Student: The target is a DUF4174 domain-containing protein from Aureimonas: MKWTLLMASLILMAGLSTASAQSDLDALRWKNRILVLFAPSADDPAFVRQSRTLLADREALAERELVVLGVAGDRVETLYGDPKARHEAAALRRHFGQAAASPFEAILIGKDGGVKWRRDAPFDIGGLNAVIDAMPMRRALR

The starting minibinder is: GMSEKEVNKFMVRLYLELIKIMIEANEKYGRNAEGELKGREKTAEYMEKNLTPEEKELVEKMAKEMSNPDSKYAKFFANN

Modelled complex:
């Protein structure tokens, strides 16, 4: 009994390496889902439009445990939530294979740290909510 | 026993609690081998103290199947 529970703990926690650090986003793993909005500048029309539509319903973001990061040019801004670490634009762009002035792109990262989808244009917020609501842990707790 | 809905809720709540314990151990003892060992000891202690016999059997089943990435348990936690 005790040995099997110790074994179970080791196996279940195998994905929680204390030394694992792929990016500053690792601070958010298993705490939040992350939406990263890349844009060439803070004035980019797609970036501005998407930011506004996301922040129009902060309760929906909170309910889904989202942190929203804006990477506009060389700057990172936390648009919503607690970033839990300092994030740097160059590091994030390198991690996702993006140029310094890449066009608008939105990347959804799950609680497990995996990319769930990417969009190269502003997306419907209802669609975002539906994708997250279909996730197994989200369904189990609702 | 537990319904499928109750099992799913249990699995999520347990997994997140164990993650929390690991994170707290890393903060207290360091993000290193000591913190990882302490955290694993604390997760096992938590499960021994707080789970029913039925829940312990479920955890053992989850652990056996988690090593296979195609299992329903591995998929359940990976797609979130």
């Amino acid at each position: 009994m005790k040995w099997t529970l110790l074994m179970a703990s080791l196996i279940l926690m195998a994905g929680l390496s204390t030394a694992s650090a792929q990016s500053d986003l690792d601070a958010l793993r298993w705490k939040n889902r992350i939406l990263v909005l890349f844009a060439p500048s803070a004035d980019d029309p797609a970036f501005v439009r998407q930011s506004r539509t996301l922040l129009a319903d902060r309760e929906a973001l909170a309910e889904r445990e989202l942190v929203v990061l804006g990477v506009a040019g060389d700057r990172v801004e936390t648009l919503y939530g607690d970033p839990k670490a300092r994030h740097e634009a160059a590091a994030l762009r390198r991690h996702f294979g993006q140029a310094a002035a890449s066009p608008f792109e939105a990347i959804l990262i799950g609680k497990d740290g995996g990319v769930k989808w990417r969009r190269d244009a502003p997306f419907d917020i209802g669609g975002l909510n539906a994708v997250i609501d279909a996730m197994p842990m989200r369904r189990a707790l609702r | 026993g537990m319904s499928e809905k109750e099992v799913n809720k249990f699995m999520v709540r347990l997994y997140l609690e164990l993650i929390k314990i690991m994170i707290e151990a890393n903060e207290k003892y360091g993000r290193n081998a000591e913190g990882e060992l302490k955290g694993r000891e604390k997760t096992a202690e938590y499960m021994e103290k707080n789970l029913t016999p039925e829940e312990k059997e479920l955890v053992e089943k989850m652990a056996k199947e988690m090593s296979n990435p195609d299992s329903k348990y591995a998929k359940f936690f990976a797609n979130n």

All structures and effects on binding here are computed, not measured.

Is N26S/M47Y/M66V something I'd regret ordering, binding-wise?

Tutor: Probably; predicted binding gets far worse. In the starting design, our first template, binder Asn26, Met47 and Met66 rest against target Thr18, Ser9 and Leu12, respectively. The variant has no reliable placement on the target, and no single edit can be blamed.

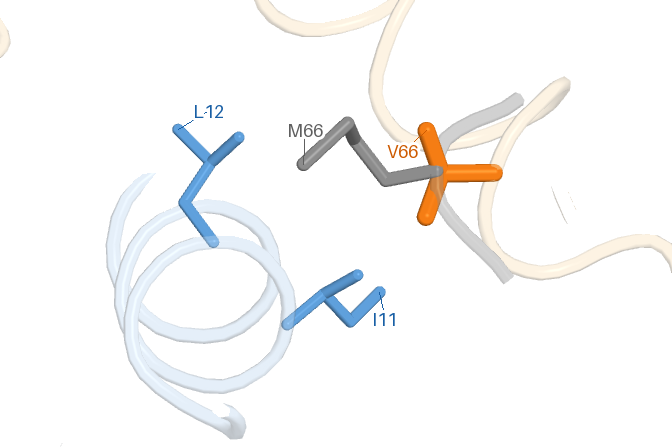
M66V beside target Ile11 and Leu12, with the old side chain gray, the new one orange and target residues blue. The close-ups each come from a single predicted structure, whose polar contacts are dashed; the text goes by what most predictions agree on, which may be fewer bonds.

Student: How would you characterise the effect of K9E?

Tutor: Very unfavourable: modelled binding suffers badly. Binder Lys9, in helix 1, only grazes target Ala140 and Leu141, yet reversing its charge leaves the binding mode uncertain. Such light contacts don't explain the loss.

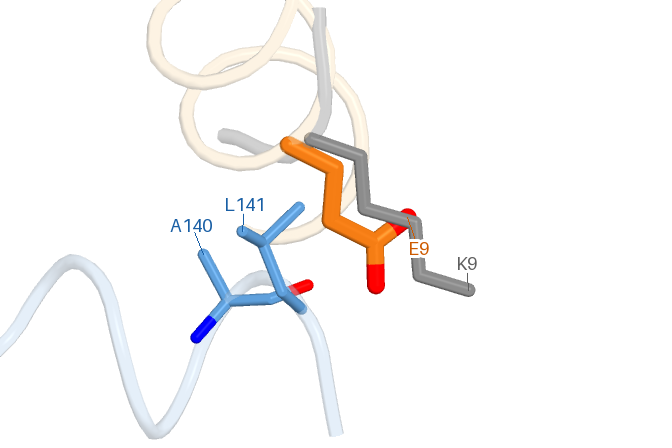
K9E near target Ala140 and Leu141.

Student: Will F76Y let the binder engage the target more strongly?

Tutor: No, far less strongly in the prediction. Binder Phe76, in helix 4, lies against target Pro136 and Met137. Tyrosine gives no dependable pose, perhaps because its hydroxyl is costly to bury against these nonpolar residues.

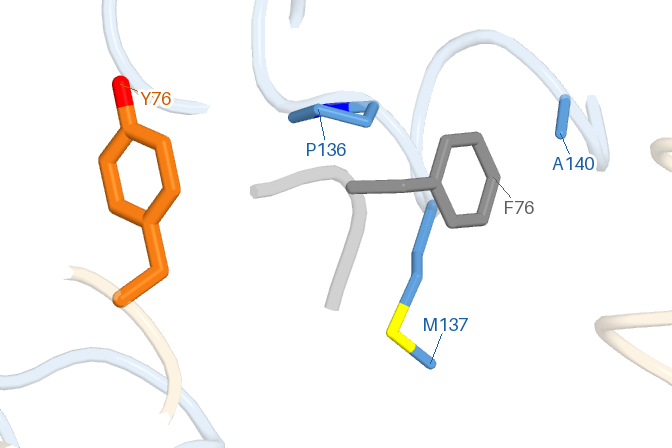
F76Y with target Pro136, Met137 and Ala140.

Student: Is R31A/R40V/N79Q better, worse or the same as the template?

Tutor: Far worse, as modelled. Binder Arg40, in helix 2, leans on target Leu10. In the binder's loops, Arg31 brushes target Thr18 and Ser20, and Asn79 skims target Lys116, Met135 and Pro136. The variant cannot be placed confidently, and the edits' effects cannot be separated.

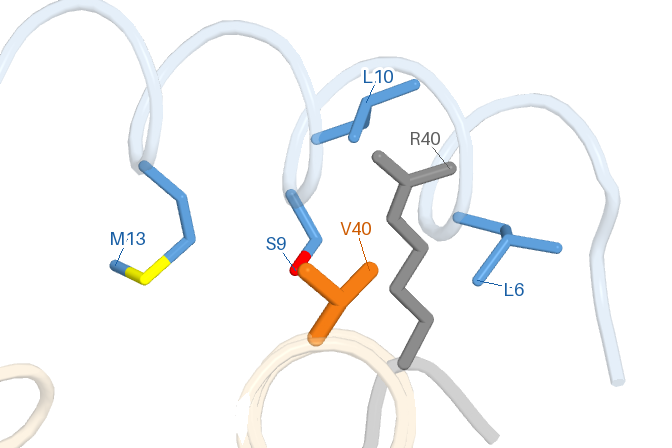
R40V among target Leu6, Ser9, Leu10 and Met13.

Student: Is the binder improved by R40I alone?

Tutor: It appears not; predicted binding worsens. Binder Arg40 reaches target Leu10, whereas isoleucine yields no trustworthy pose. A short, branched side chain may lack the reach or polarity this position needs.

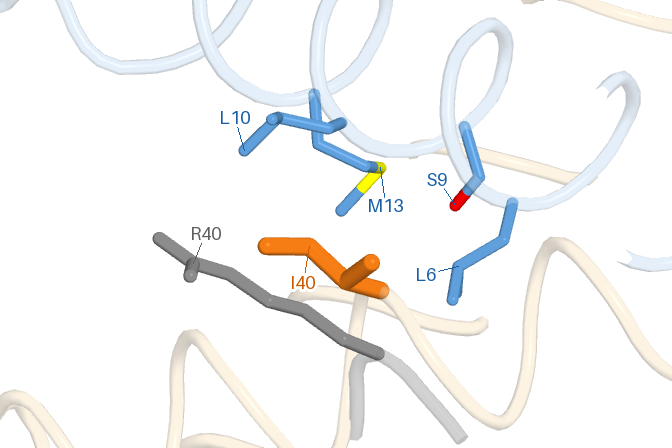
R40I among target Leu6, Ser9, Leu10 and Met13.

Student: Would I regret ordering Y15T?

Tutor: Probably; expected binding falls sharply. Binder Tyr15, in helix 1, sits against target Met13 and Trp30, both good partners for an aromatic ring. Threonine is presumably too small to span them, and no clear binding mode emerges.

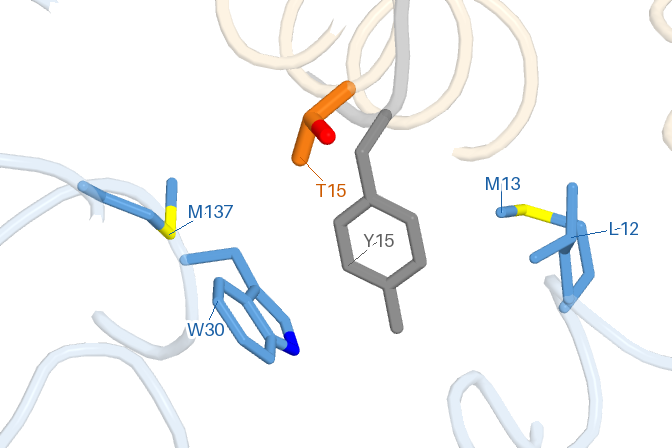
Y15T with target Leu12, Met13, Trp30 and Met137.

Student: What is the effect of F76N?

Tutor: Strongly unfavourable for computed binding. The binder gives up the ring that meets target Pro136 and Met137, and its placement becomes uncertain. Together with tyrosine, this suggests the patch wants a wholly nonpolar partner.

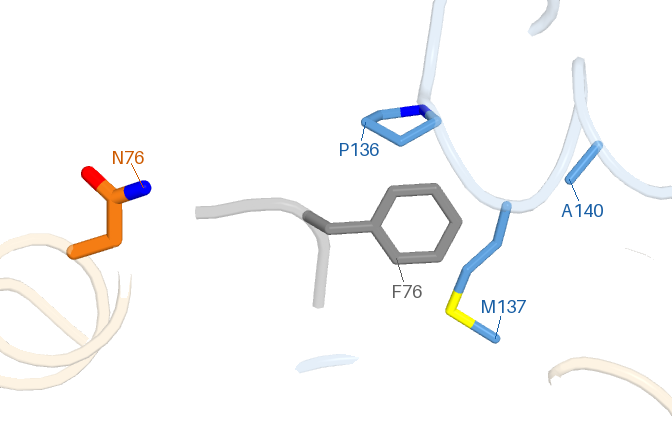
F76N with target Pro136, Met137 and Ala140.

Student: Will M47V make the binder hold on more strongly?

Tutor: No, about as strongly, by prediction. The pose shifts, and this binder helix 2 position trades target Ser9 for Trp3 and Met7. Binder Tyr15 and Leu18 pick up target Leu16, but binder Phe77 loses target Met137. Gains and losses may cancel, and the starting design remains the template.

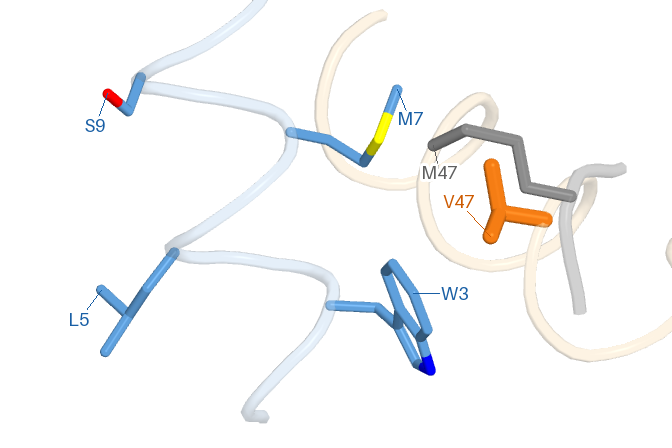
M47V with target Trp3, Leu5, Met7 and Ser9.

Student: How does L18F compare with the template?

Tutor: Better, in predicted binding. Binder Leu18, in helix 1, touches target Met13, while phenylalanine covers both Leu12 and Met13, plausibly filling that greasy surface more fully. As the pose shifts, binder Tyr15 gains a hydrogen bond to the backbone of target Trp30, and binder Ile23 meets target Lys31. This variant becomes the template.

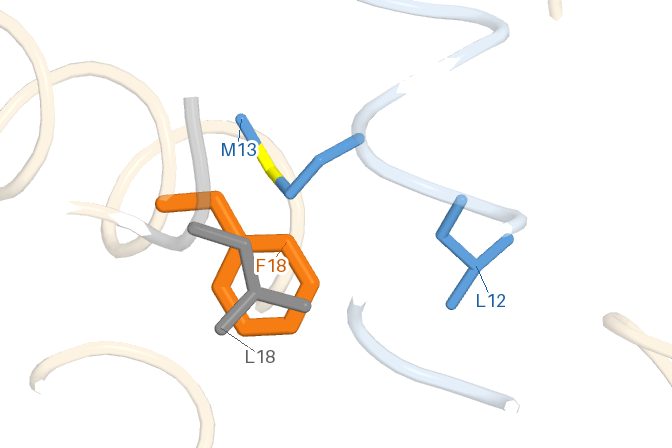
L18F beside target Leu12 and Met13.

Student: Is the binder improved by I19S/R31A/T43F?

Tutor: It appears so, with a large predicted gain. In helix 1, binder Ile19 contacts target Trp30 and Lys31, while serine only grazes Trp30. Binder Arg31 engages target Lys84; alanine instead nestles against target Asp26 and Ala27 and hydrogen bonds through its backbone to target Gln22. In helix 2, binder Thr43's hydrogen bond to target Ser9 gives way to a ring against target Met13.

The pose shifts again: target Trp30 exchanges binder Tyr15 for Phe18 and Met22, and binder Leu16 reaches target Met137. The smaller side chains may permit this reseating, but no edit can be credited alone. All three enter the template.

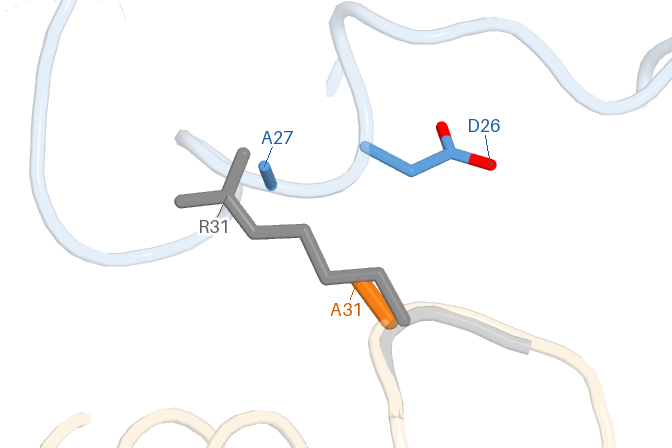
R31A beside target Asp26 and Ala27.

Student: Is N79K an order I'd regret?

Tutor: Probably; modelled binding gets far worse. Binder Asn79 lightly touches target Lys116, Met135 and Pro136, and lysine leaves no convincing pose. Repulsion from target Lys116 is conceivable, but the earlier variant containing neutral glutamine also fares badly, so length may matter instead.

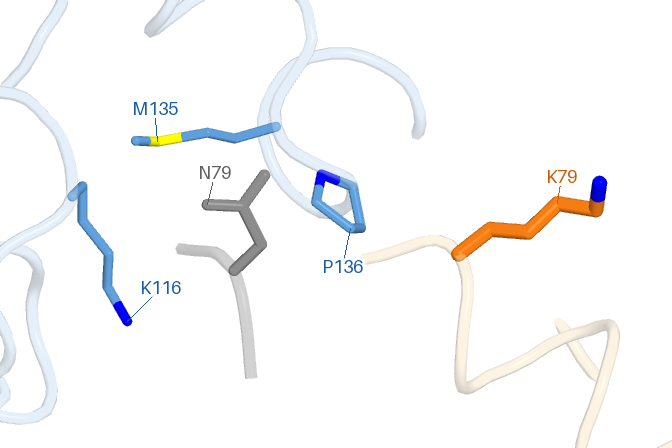
N79K near target Lys116, Met135 and Pro136.

Student: Characterise the effect of M22L.

Tutor: Unfavourable: predicted binding drops steeply. Binder Met22, in helix 1, lies on target Trp30. Leucine keeps that contact and adds target Lys31, while binder Ala31 loses target Gln22 and Asp26. Flexible methionine may fit the tryptophan better than branched leucine, though the contacts hardly explain so large a drop.

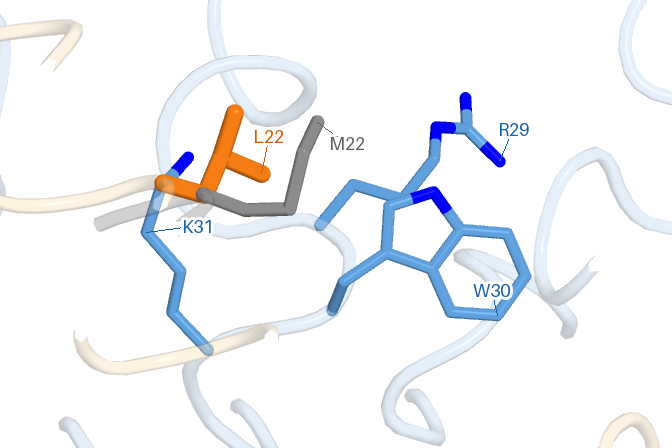
M22L with target Arg29, Trp30 and Lys31.

Student: Will R40K give stronger engagement?

Tutor: No, it is expected to be about as strong. In this template, binder Arg40 lies along target Leu10, Met13 and Ala14, hydrogen bonding to the backbone of the first two. Lysine keeps only the packing against Met13, so a long, positive side chain may matter more than those bonds. The template keeps arginine.

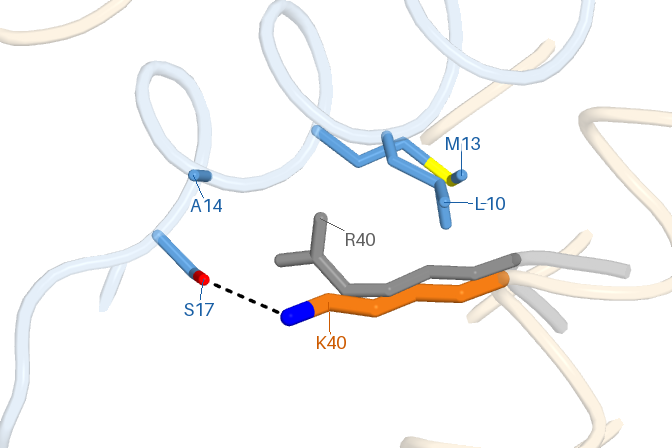
R40K with target Leu10, Met13, Ala14 and Ser17.

Student: Is I23Y/A31K/A78E better, worse or the same?

Tutor: Far worse, according to the prediction. Binder position 23 moves from target Trp30 and Lys31 to Asp26 and Ala27. The binder's new Lys31 forms a salt bridge with target Asp26. Binder Ala78 touches target Leu16 and makes a backbone hydrogen bond to target Lys116, whereas glutamate merely brushes target Pro136. In the shifted pose, binder Phe18 also leaves target Met13 and Trp30 for Leu12. The salt bridge apparently cannot offset the combined losses.

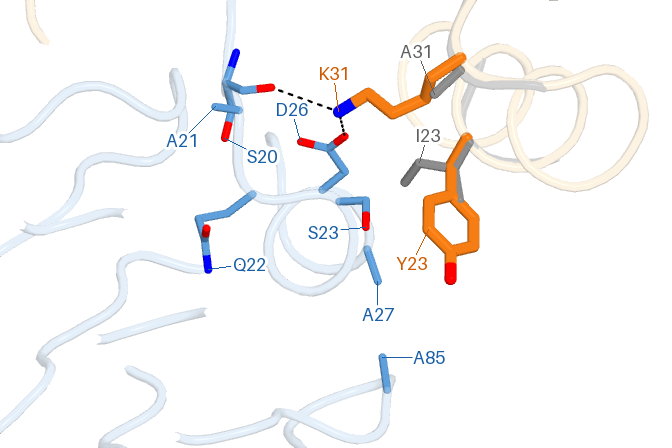
I23Y/A31K near target Gln22, Asp26 and Ala27.

Student: Does N32D improve the binder?

Tutor: It appears not; computed binding hardly changes. Either side chain in this binder loop only skims target Gln22. Binder Ala31 loses its hydrogen bond to that residue, suggesting the bond is dispensable. The edit is not carried forward.

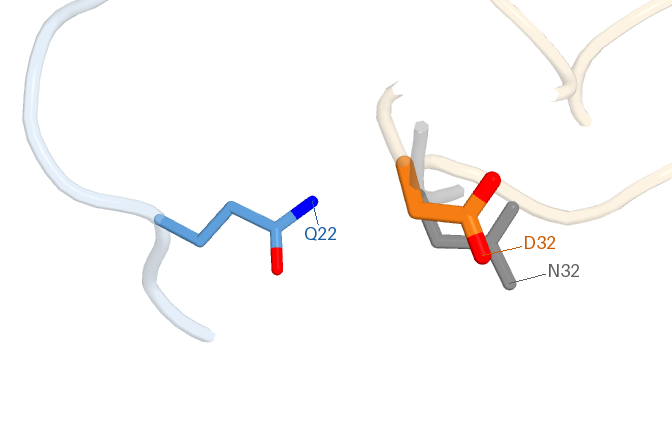
N32D near target Gln22.

Student: Would I regret ordering I23Y by itself?

Tutor: Probably; predicted binding gets worse. Binder Ile23, in helix 1, rests on target Trp30 and Lys31. Tyrosine keeps the latter and hydrogen bonds to target Lys84, but loses the tryptophan. Binder Glu48 and Lys56 also part from target Leu5. The lost packing seems to outweigh the new polar contact.

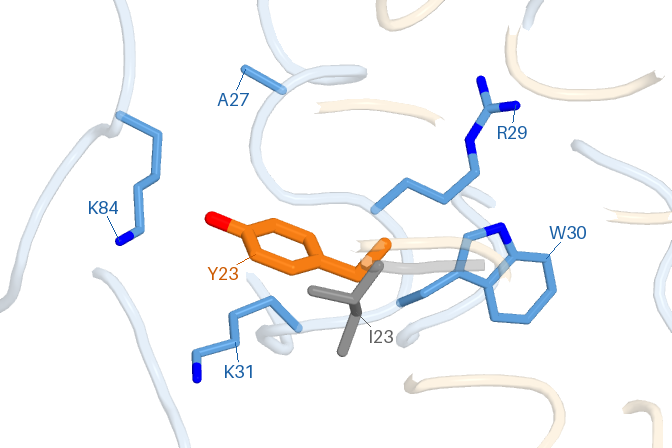
I23Y with target Trp30, Lys31 and Lys84.

Student: How would you describe the effect of A74R?

Tutor: Favourable: modelled binding improves. Binder Ala74, in helix 4, has no consistent target contact, while arginine reaches target Leu16. With a leucine partner, the benefit probably comes from arginine's length more than its charge. Binder Asn79 also settles against target Pro136, although binder Ala31 loses its bond to target Gln22. The edit is kept.

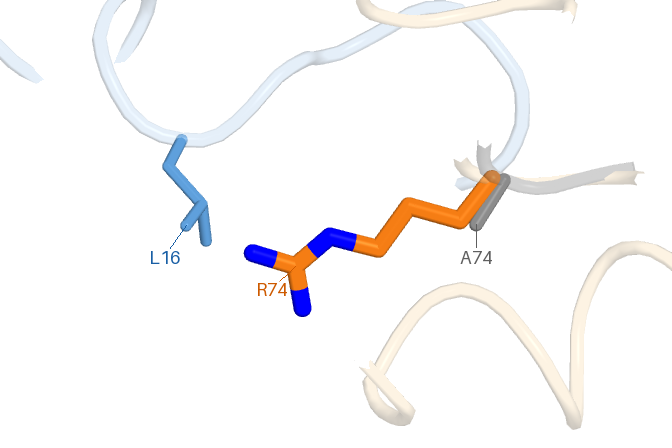
A74R beside target Leu16.

Student: Which design is best overall?

Tutor: The one carrying L18F/I19S/R31A/T43F/A74R, predicted to bind far better than the start, with a confidently modelled interface: GMSEKEVNKFMVRLYLEFSKIMIEANEKYGANAEGELKGREKFAEYMEKNLTPEEKELVEKMAKEMSNPDSKYRKFFANN

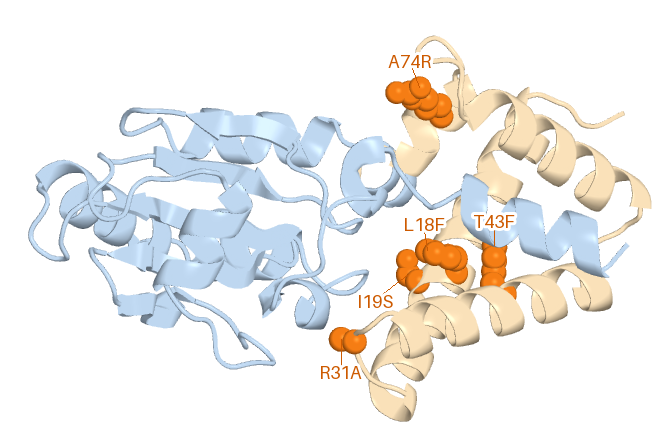
The final complex, with the target pale blue, the binder pale orange and side chains that differ from the start as orange spheres.

Student: So what does this target want from a binder?

Tutor: The predictions favour broad, mostly nonpolar packing. On binder helix 1, that means aromatic Tyr15 and Phe18 against target Met13, with Phe18, flexible Met22 and aliphatic Ile23 around target Trp30. Target Met137 is met by binder Val12, Tyr15, Leu16 and Phe76, the last preferring phenylalanine to either polar replacement.

Binder helices 2 and 3 line the target's N-terminal helix, where a long, positive side chain is favoured at binder position 40 and valine is tolerated at 47. Binder Arg74 extends the interface to target Leu16. Small residues at binder positions 19 and 31 with phenylalanine at 43 are favoured as a set. At the binder's far end, Ala78 hydrogen bonds through its backbone to target Lys116, and Asn80 to target Arg33 and Lys111, though no variant isolates those bonds.

The predictions argue against glutamate at binder position 9, a small residue at 15, leucine at 22, tyrosine at 23, short branched residues at 40, polar groups at 76 and lysine at 79. They also suggest that a new hydrogen bond or salt bridge is a poor trade when it costs packing on target Trp30.